# Mutating a minibinder against a DUF3861 family protein

The target was a DUF3861 family protein from Alphaproteobacteria, or possibly one domain of it.

Target sequence: MPYRYRIAVEEIGAEAVAKEPLVFEVTNHDDLLHILKLVQEKRVVPAEEAVELTVGLKLFAEVLLRHRAKPPFADFFPHVKEFMQQLKRYQP

Its binding site was built mostly from helices, with help from nearby strands and loops, and mixed hydrophobic surface with lysines and arginines. The binder was a helical miniprotein of 73 residues.

Starting design: GLSKEKRDEFYEEAEKIAEESGDGGLQYLLDLLKDEDDPSEALEYIKVFYFDPNDPEFQKYYKKMEKVYESLQ

The predicted pose of the binder on its target:
């Protein structure tokens, strides 16, 4: 069974009280918590930013995988592959 | 590439290998990639997008998929 996550985006601050959070569910082929640990161990960015990088990258990449054959995704897909390879190979 | 019949055979065998692994993430990733006309592209994408490729269990089953592809060429 693939990994399923519920993601909530909630604005913080005085005006946020009046706003509904954006809540959605996603499916991913990777265990995001495990990937976060691997990205943090690389020290490619500070640990807090690794959360942003990991969640953003894995959500973005999964959508790109699904639509990789069609514009505008097709032209960008090779760059995502290269970035993924560089990130995975990264060593301080 | 492979003929359509050999491509279909590759994906049928690759699905069996992914199920044997017990790795639901690998099964899902293969599902996203089965529409590739060239299975060698699908194999490359599995290697790139499976984030922890040095996992010995992943390597074991990935190599089985590569051998199936090689046998069908």
């Amino acid at each position: 069974m693939p990994y399923r996550y519920r993601i909530a985006v909630e604005e913080i601050g005085a005006e946020a009280v009046a706003k509904e959070p954006l809540v959605f569910e996603v499916t991913n082929h990777d265990d995001l918590l495990h990937i976060l640990k691997l990205v943090q161990e690389k020290r490619v960015v500070p640990a807090e930013e690794a959360v942003e990088l990991t969640v953003g990258l894995k959500l973005f990449a999964e959508v790109l995988l699904r639509h990789r054959a069609k514009p505008p995704f097709a032209d960008f897909f090779p760059h995502v592959k290269e970035f993924m390879q560089q990130l995975k190979r990264y060593q301080p | 590439g492979l003929s359509k019949e050999k491509r279909d055979e590759f994906y049928e065998e690759a699905e069996k290998i992914a199920e044997e692994s017990g790795d639901g993430g690998l099964q899902y990733l293969l599902d996203l990639l089965k529409d590739e006309d060239d299975p060698s592209e699908a194999l490359e994408y599995i290697k790139v997008f499976y984030f922890d490729p040095n996992d010995p269990e992943f390597q074991k089953y990935y190599k089985k998929m590569e051998k199936v592809y090689e046998s069908l060429q």

At the outset, the binder's second helix lay against target H29 and L65, and the loop after it met target R68. The third helix ran past target F77 and K81, and the following loop reached target H34, L38 and K88. All structures and binding effects described here were computed, not measured.

## Mutant 1: G25N + Y28N + F49N

When G25N + Y28N + F49N went into the starting design, predicted affinity for the target fell. Binder F49 had rested against target A61, L65, F77 and V80, and binder Y28 against target P2, T27 and H29, while binder G25 only grazed the surface. The mutant could not be placed reliably on the target. Trading aromatic rings for small polar amides probably cost hydrophobic packing, though no single mutation could be blamed.

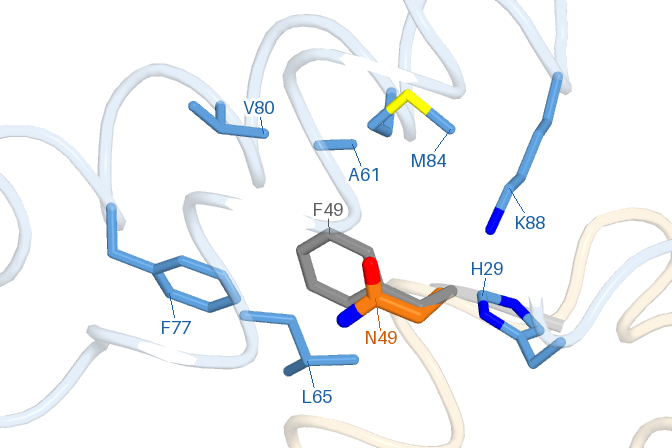
Binder F49N among target H29, A61, L65, F77 and V80, with the old side chain gray, the new one orange and target residues blue. Dashes in these pictures mark polar contacts in a single prediction; the text follows the consensus of the predictions, so the two can differ.

## Mutant 2: K47D + Y50E + P53Y

With K47D + Y50E + P53Y, the modelled affinity stayed about where it was, and the starting design was kept. Binder positions 47 and 50 still made backbone hydrogen bonds to target K88, which may explain their tolerance of very different side chains. Binder Y53 leaned on K88 as the proline had. Binder E50 came near the like charge of target D30, and binder F51 exchanged target M84 for K42, with little net effect.

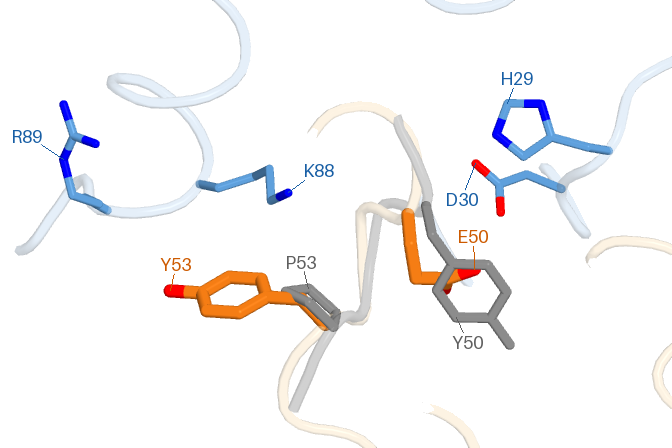
Binder Y50E + P53Y beside target H29, D30, K88 and R89.

## Mutant 3: L29M + L33I + V48E

The predicted interaction between the target and the L29M + L33I + V48E variant suffered. Binder L29 and L33 had touched target H29 and L65 respectively, and binder V48 had sat against target K81 and Q85. A glutamate beside a lysine looks attractive, but no dependable pose emerged to support such a pairing. Lost nonpolar packing at any of these positions could have been responsible.

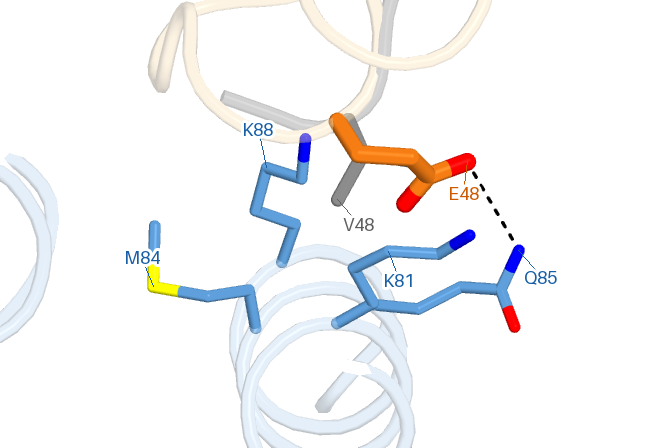
Binder V48E with target K81, M84, Q85 and K88.

## Mutant 4: L33W + F49Y + D52M

In the mutant L33W + F49Y + D52M, computed binding was greatly diminished, and the binder's placement became uncertain. Tyrosine added a hydroxyl to a ring that had faced hydrophobic target residues, and tryptophan added bulk where leucine had met target L65. Methionine removed the carboxylate of binder D52, which had hydrogen-bonded to target H34. Each was a plausible cost.

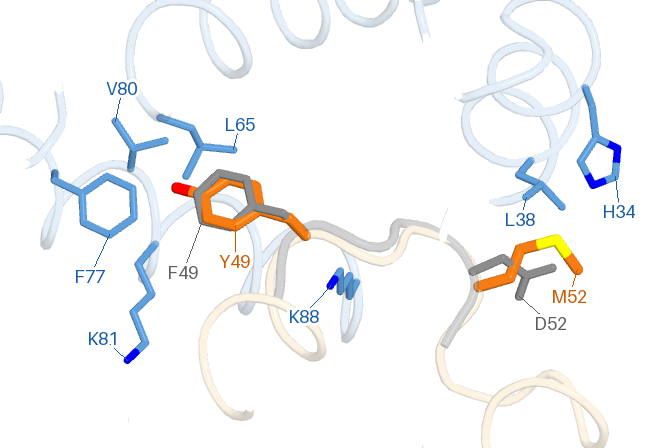
Binder F49Y + D52M with target H34, L38, L65, F77 and V80.

## Mutant 5: L33Y + F49L + Y50F

With L33Y + F49L + Y50F introduced, predicted affinity fell sharply. There was no trustworthy complex to inspect. Leucine kept binder position 49 hydrophobic but may have covered the patch around target A61, L65 and F77 less well than a flat ring. A larger residue at binder position 33 might equally have crowded target L65.

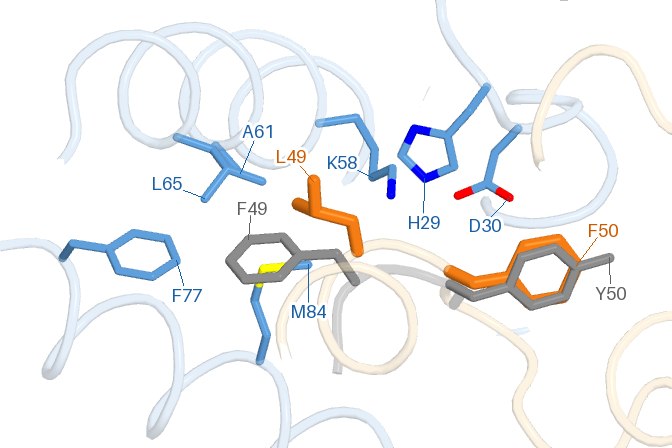
Binder F49L + Y50F near target H29, D30, A61, L65 and F77.

## Mutant 6: L29I + E36D + F49K

L29I + E36D + F49K seemed to hurt modelled binding badly, leaving no well-defined pose. In the earlier arrangement, binder K49 would have brought a charge into a nonpolar patch, where shedding water is costly. Shortening binder E36 might also have strained its salt bridge to target R68, and isoleucine changed the shape presented to target H29.

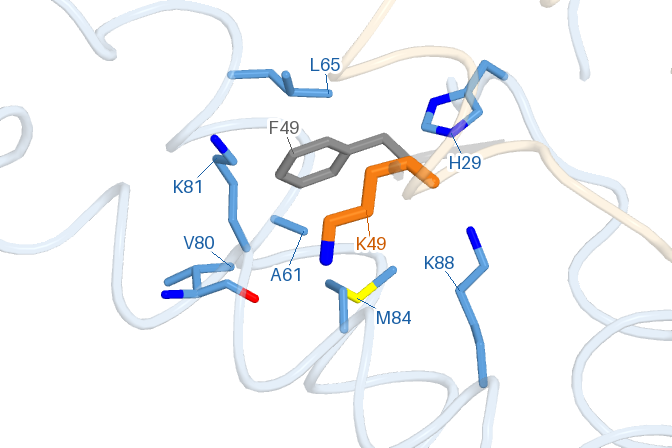
Binder F49K, laid onto the earlier design's pose, with target H29, A61, L65, V80 and M84.

## Mutant 7: L29Y + E44M + F51R

Putting L29Y + E44M + F51R into the binder lowered its expected affinity. Binder F51 had nestled among target I35, L38, V39, M84, L87 and K88, a largely hydrophobic pocket that would suit arginine poorly. Binder E44 had only brushed the target, while binder L29 had lain against target H29. The mutant's position was unresolved, so losing the ring was only the most plausible explanation.

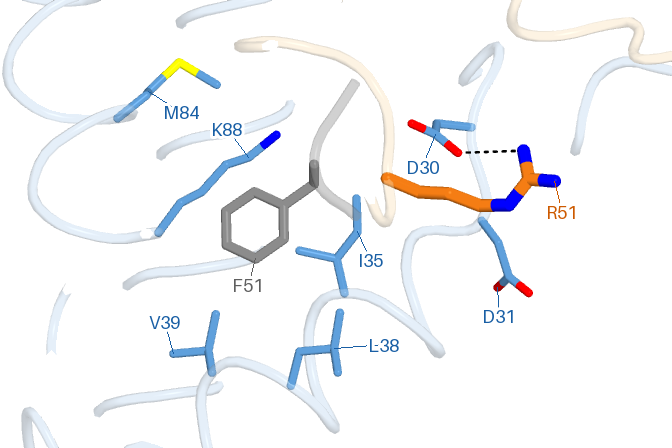
Binder F51R with target D30, I35, L38, V39, M84 and K88.

## Mutant 8: E13Q + D31S + P53D

With E13Q + D31S + P53D, the binder's predicted affinity rose substantially. This became the best design so far, and all three mutations were carried forward. Where binder P53 had simply rested on target K88, the aspartate formed salt bridges with target K88 and R89. Binder F49 also gained a backbone hydrogen bond to target K58.

Charge pairing was the most visible explanation, since binder positions 13 and 31 made no persistent target contact before or after. Those mutations could still have acted through the binder's fold or overall charge, and P53D was never tested alone.

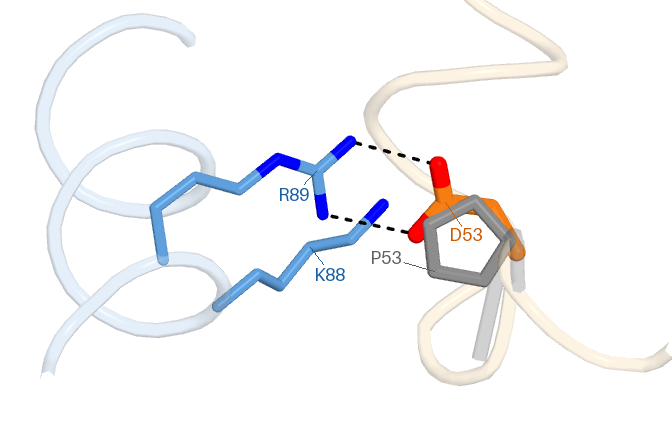
Binder P53D beside target K88 and R89.

## Mutant 9: L32Q + F51M + D52N

The computed interaction between the target and the L32Q + F51M + D52N variant suffered heavily relative to the new best design so far. Binder M51 still reached target I35, M84, L87 and K88 but let go of L38, V39 and K42. Binder Q32 kept its backbone hydrogen bond to target R68 while losing the packing against L65 and R66, and binder N52 lost the hydrogen bond to target H34. Backbone bonds apparently could not make up for the thinner side-chain contact.

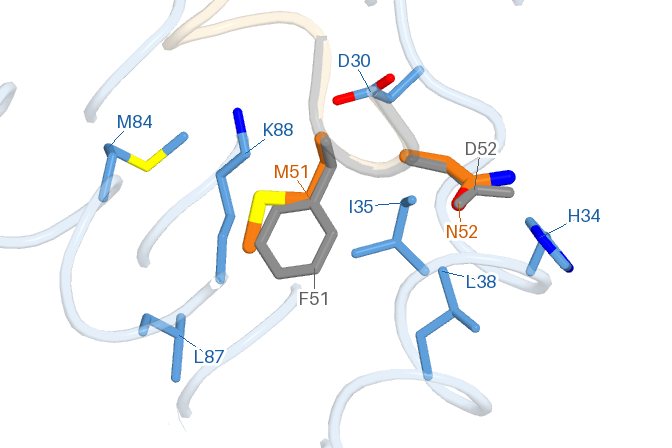
Binder F51M + D52N with target H34, I35, L38, M84 and L87.

## Mutant 10: Y45D + K47S + V48Y

In the mutant Y45D + K47S + V48Y, predicted binding was roughly preserved, and the mutations were not kept. Binder D45 gave up the tyrosine's packing against target R68 and K81, but still touched F77 and formed a salt bridge with K81, perhaps an even trade. Binder S47 and Y48 retained their backbone hydrogen bonds to target K88, and Y48 stayed against target K81 and Q85, though it lost M84.

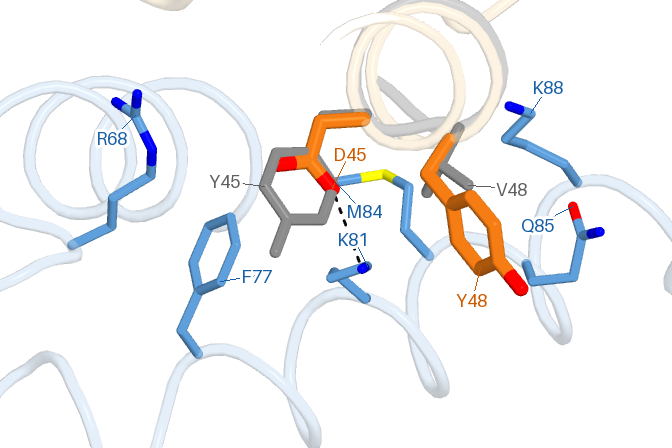
Binder Y45D + V48Y with target R68, F77, K81, M84 and Q85.

## Mutant 11: L32E + E36Q + F51M

With L32E + E36Q + F51M introduced, modelled affinity fell. Binder M51 again failed to reach target L38, V39 and K42. Binder E32 exchanged the leucine's packing for a salt bridge to target R66, which also put it near the negative charge of target E62. Binder Q36 offered target R68 only a hydrogen bond in place of packing and a salt bridge. The new ion pair was evidently too little to cover these losses.

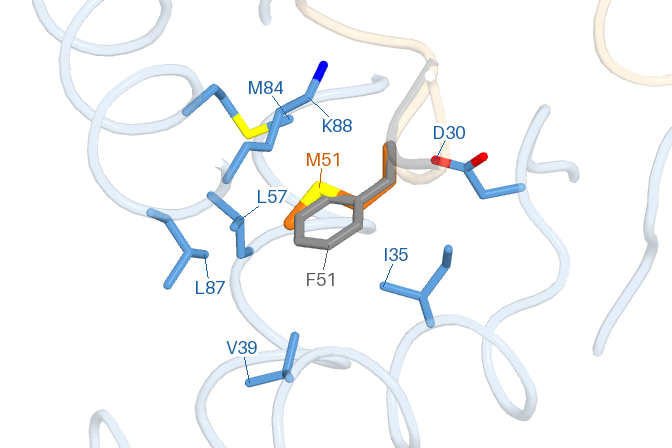
Binder F51M with target I35, V39, M84, L87 and K88.

## Mutant 12: Y45G + Y50N + D52Y

Y45G + Y50N + D52Y appeared to weaken predicted binding severely. Glycine left binder position 45 with no lasting contact to target R68, F77 or K81, and unlike the earlier aspartate it offered nothing in return. Binder Y52 lay against target H34 and L38 but lacked the hydrogen bond to H34. Binder N50 kept its backbone bond to target K88, making the other two mutations the likelier causes.

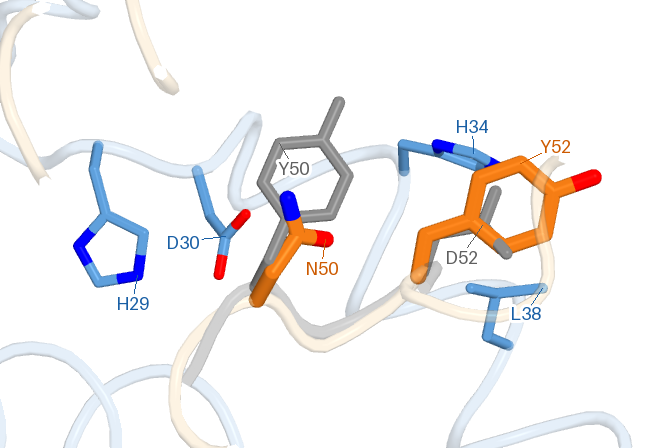
Binder Y50N + D52Y with target H29, D30, H34 and L38.

## Mutant 13: L29V + E44K + V48F

When L29V + E44K + V48F went into the binder, computed affinity dropped steeply. In the best design so far, binder E44 formed a salt bridge with target K81; lysine there made no stable contact, as one would expect of like charges. Binder V29 still touched target H29. Binder F48 and F51 both lost target M84, and binder F49 lost target V80, suggesting a disturbed hydrophobic center. Since tyrosine had been tolerated at binder position 48, bulk alone was an unconvincing explanation.

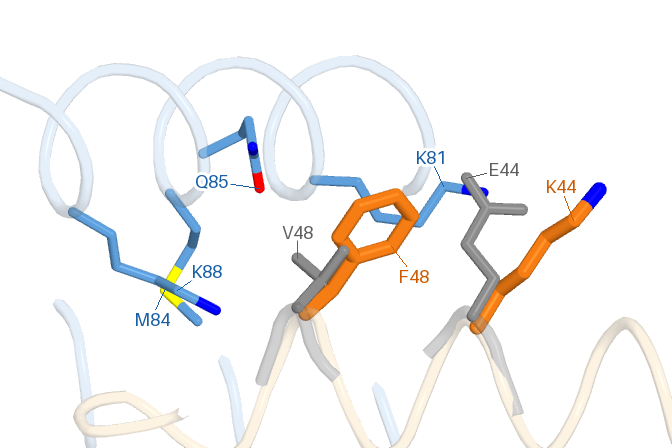
Binder E44K + V48F with target K81, M84, Q85 and K88.

## Mutant 14: Y28F + E44D + Y45R

The interaction between the target and the Y28F + E44D + Y45R variant was predicted to suffer. Binder F28 kept the tyrosine's packing partners and added target N28, and binder D44 preserved the salt bridge to target K81, though not the packing. Binder R45, however, placed a positive charge close to target R68, and binder E36 lost both its packing and its salt bridge with that arginine. Repulsion around target R68 seemed the most likely cause.

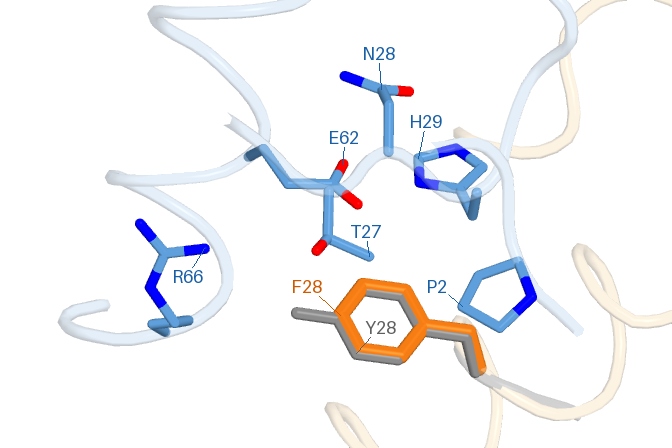
Binder Y28F with target P2, T27, N28 and H29.

## Mutant 15: E44D + I46M + K47Y

In the mutant E44D + I46M + K47Y, modelled binding was enhanced, and all three mutations joined the best design so far. Binder D44 kept the salt bridge to target K81, binder Y47 kept the backbone bond to target K88, and binder M46, like the isoleucine, had no regular target contact. Binder D53 gained packing against K88, while binder F49 lost its backbone bond to target K58.

These contacts did not really explain the gain. Removing a lysine near a basic surface may have helped, although the earlier mutants that replaced binder K47 had brought no net benefit.

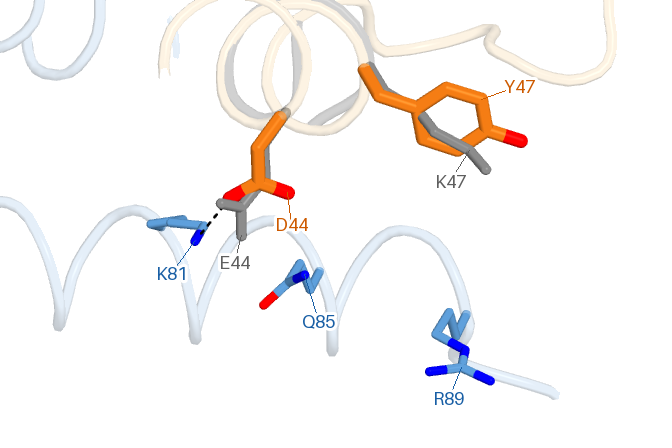
Binder E44D + K47Y with target K81, Q85 and R89.

## Mutant 16: F49M + Y50W + F51W

With F49M + Y50W + F51W introduced, expected affinity fell, and the mutations were dropped. Binder M49 gained a backbone bond to target K58 and, like binder W50, packed against target H29, but it lost target V80 and K81. Binder W51 reached target L57 while giving up L38 and K42, and binder V48 lost target M84. The replacements were still hydrophobic, so the loss probably reflected a poorer match in shape.

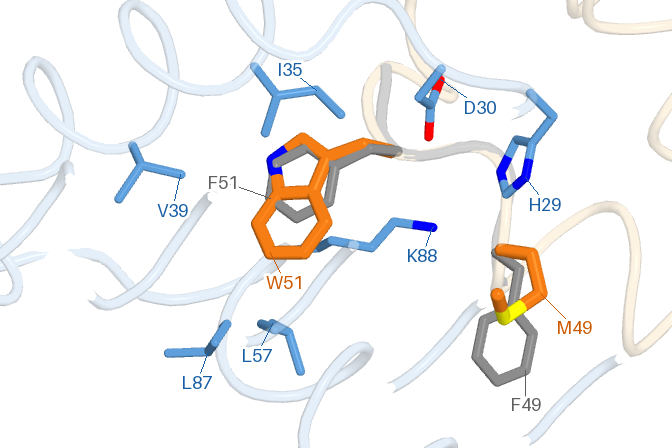
Binder F49M + F51W with target H29, I35, V39, L57 and L87.

## The resulting design

The best design overall was mutant 15, which differed from the start by E13Q + D31S + E44D + I46M + K47Y + P53D. It was predicted to bind far better than the starting design, and its interface was modelled with confidence.

Final sequence: GLSKEKRDEFYEQAEKIAEESGDGGLQYLLSLLKDEDDPSEALDYMYVFYFDDNDPEFQKYYKKMEKVYESLQ

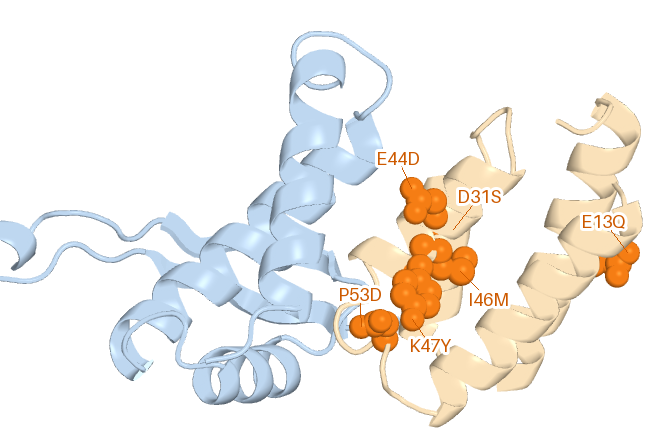
The whole final complex, with the target pale blue, the binder pale orange and the side chains that differ from the start as orange spheres.

## What this target wants from a binder

The predictions favored phenylalanine at binder positions 49 and 51, the first against target A61, L65, F77 and V80, the second among target I35, L38, V39, M84 and L87. Every mutant that replaced either ring fared worse, even with another hydrophobic residue, although other mutations always came along. With the same caveat, they favored keeping binder L29 against target H29, binder L32 against target L65, and binder D52 hydrogen-bonded to target H34.

Around that center, the predictions favored acidic side chains facing the target's basic ones: binder D35 and E36 at target R68, an aspartate or glutamate at binder position 44 for target K81, and binder D53, part of the largest gain, near target K88 and R89. Binder positions 47 and 50 bonded through the backbone and allowed more variety. Binder position 45 accommodated tyrosine or aspartate, and position 48 valine or tyrosine.

The changes to avoid, on these predictions, were polar or differently shaped replacements for the phenylalanines, large aromatics at binder position 33, loss of the side chain at position 45, and positive charge at positions 44 or 45, where the target already presented K81 and R68.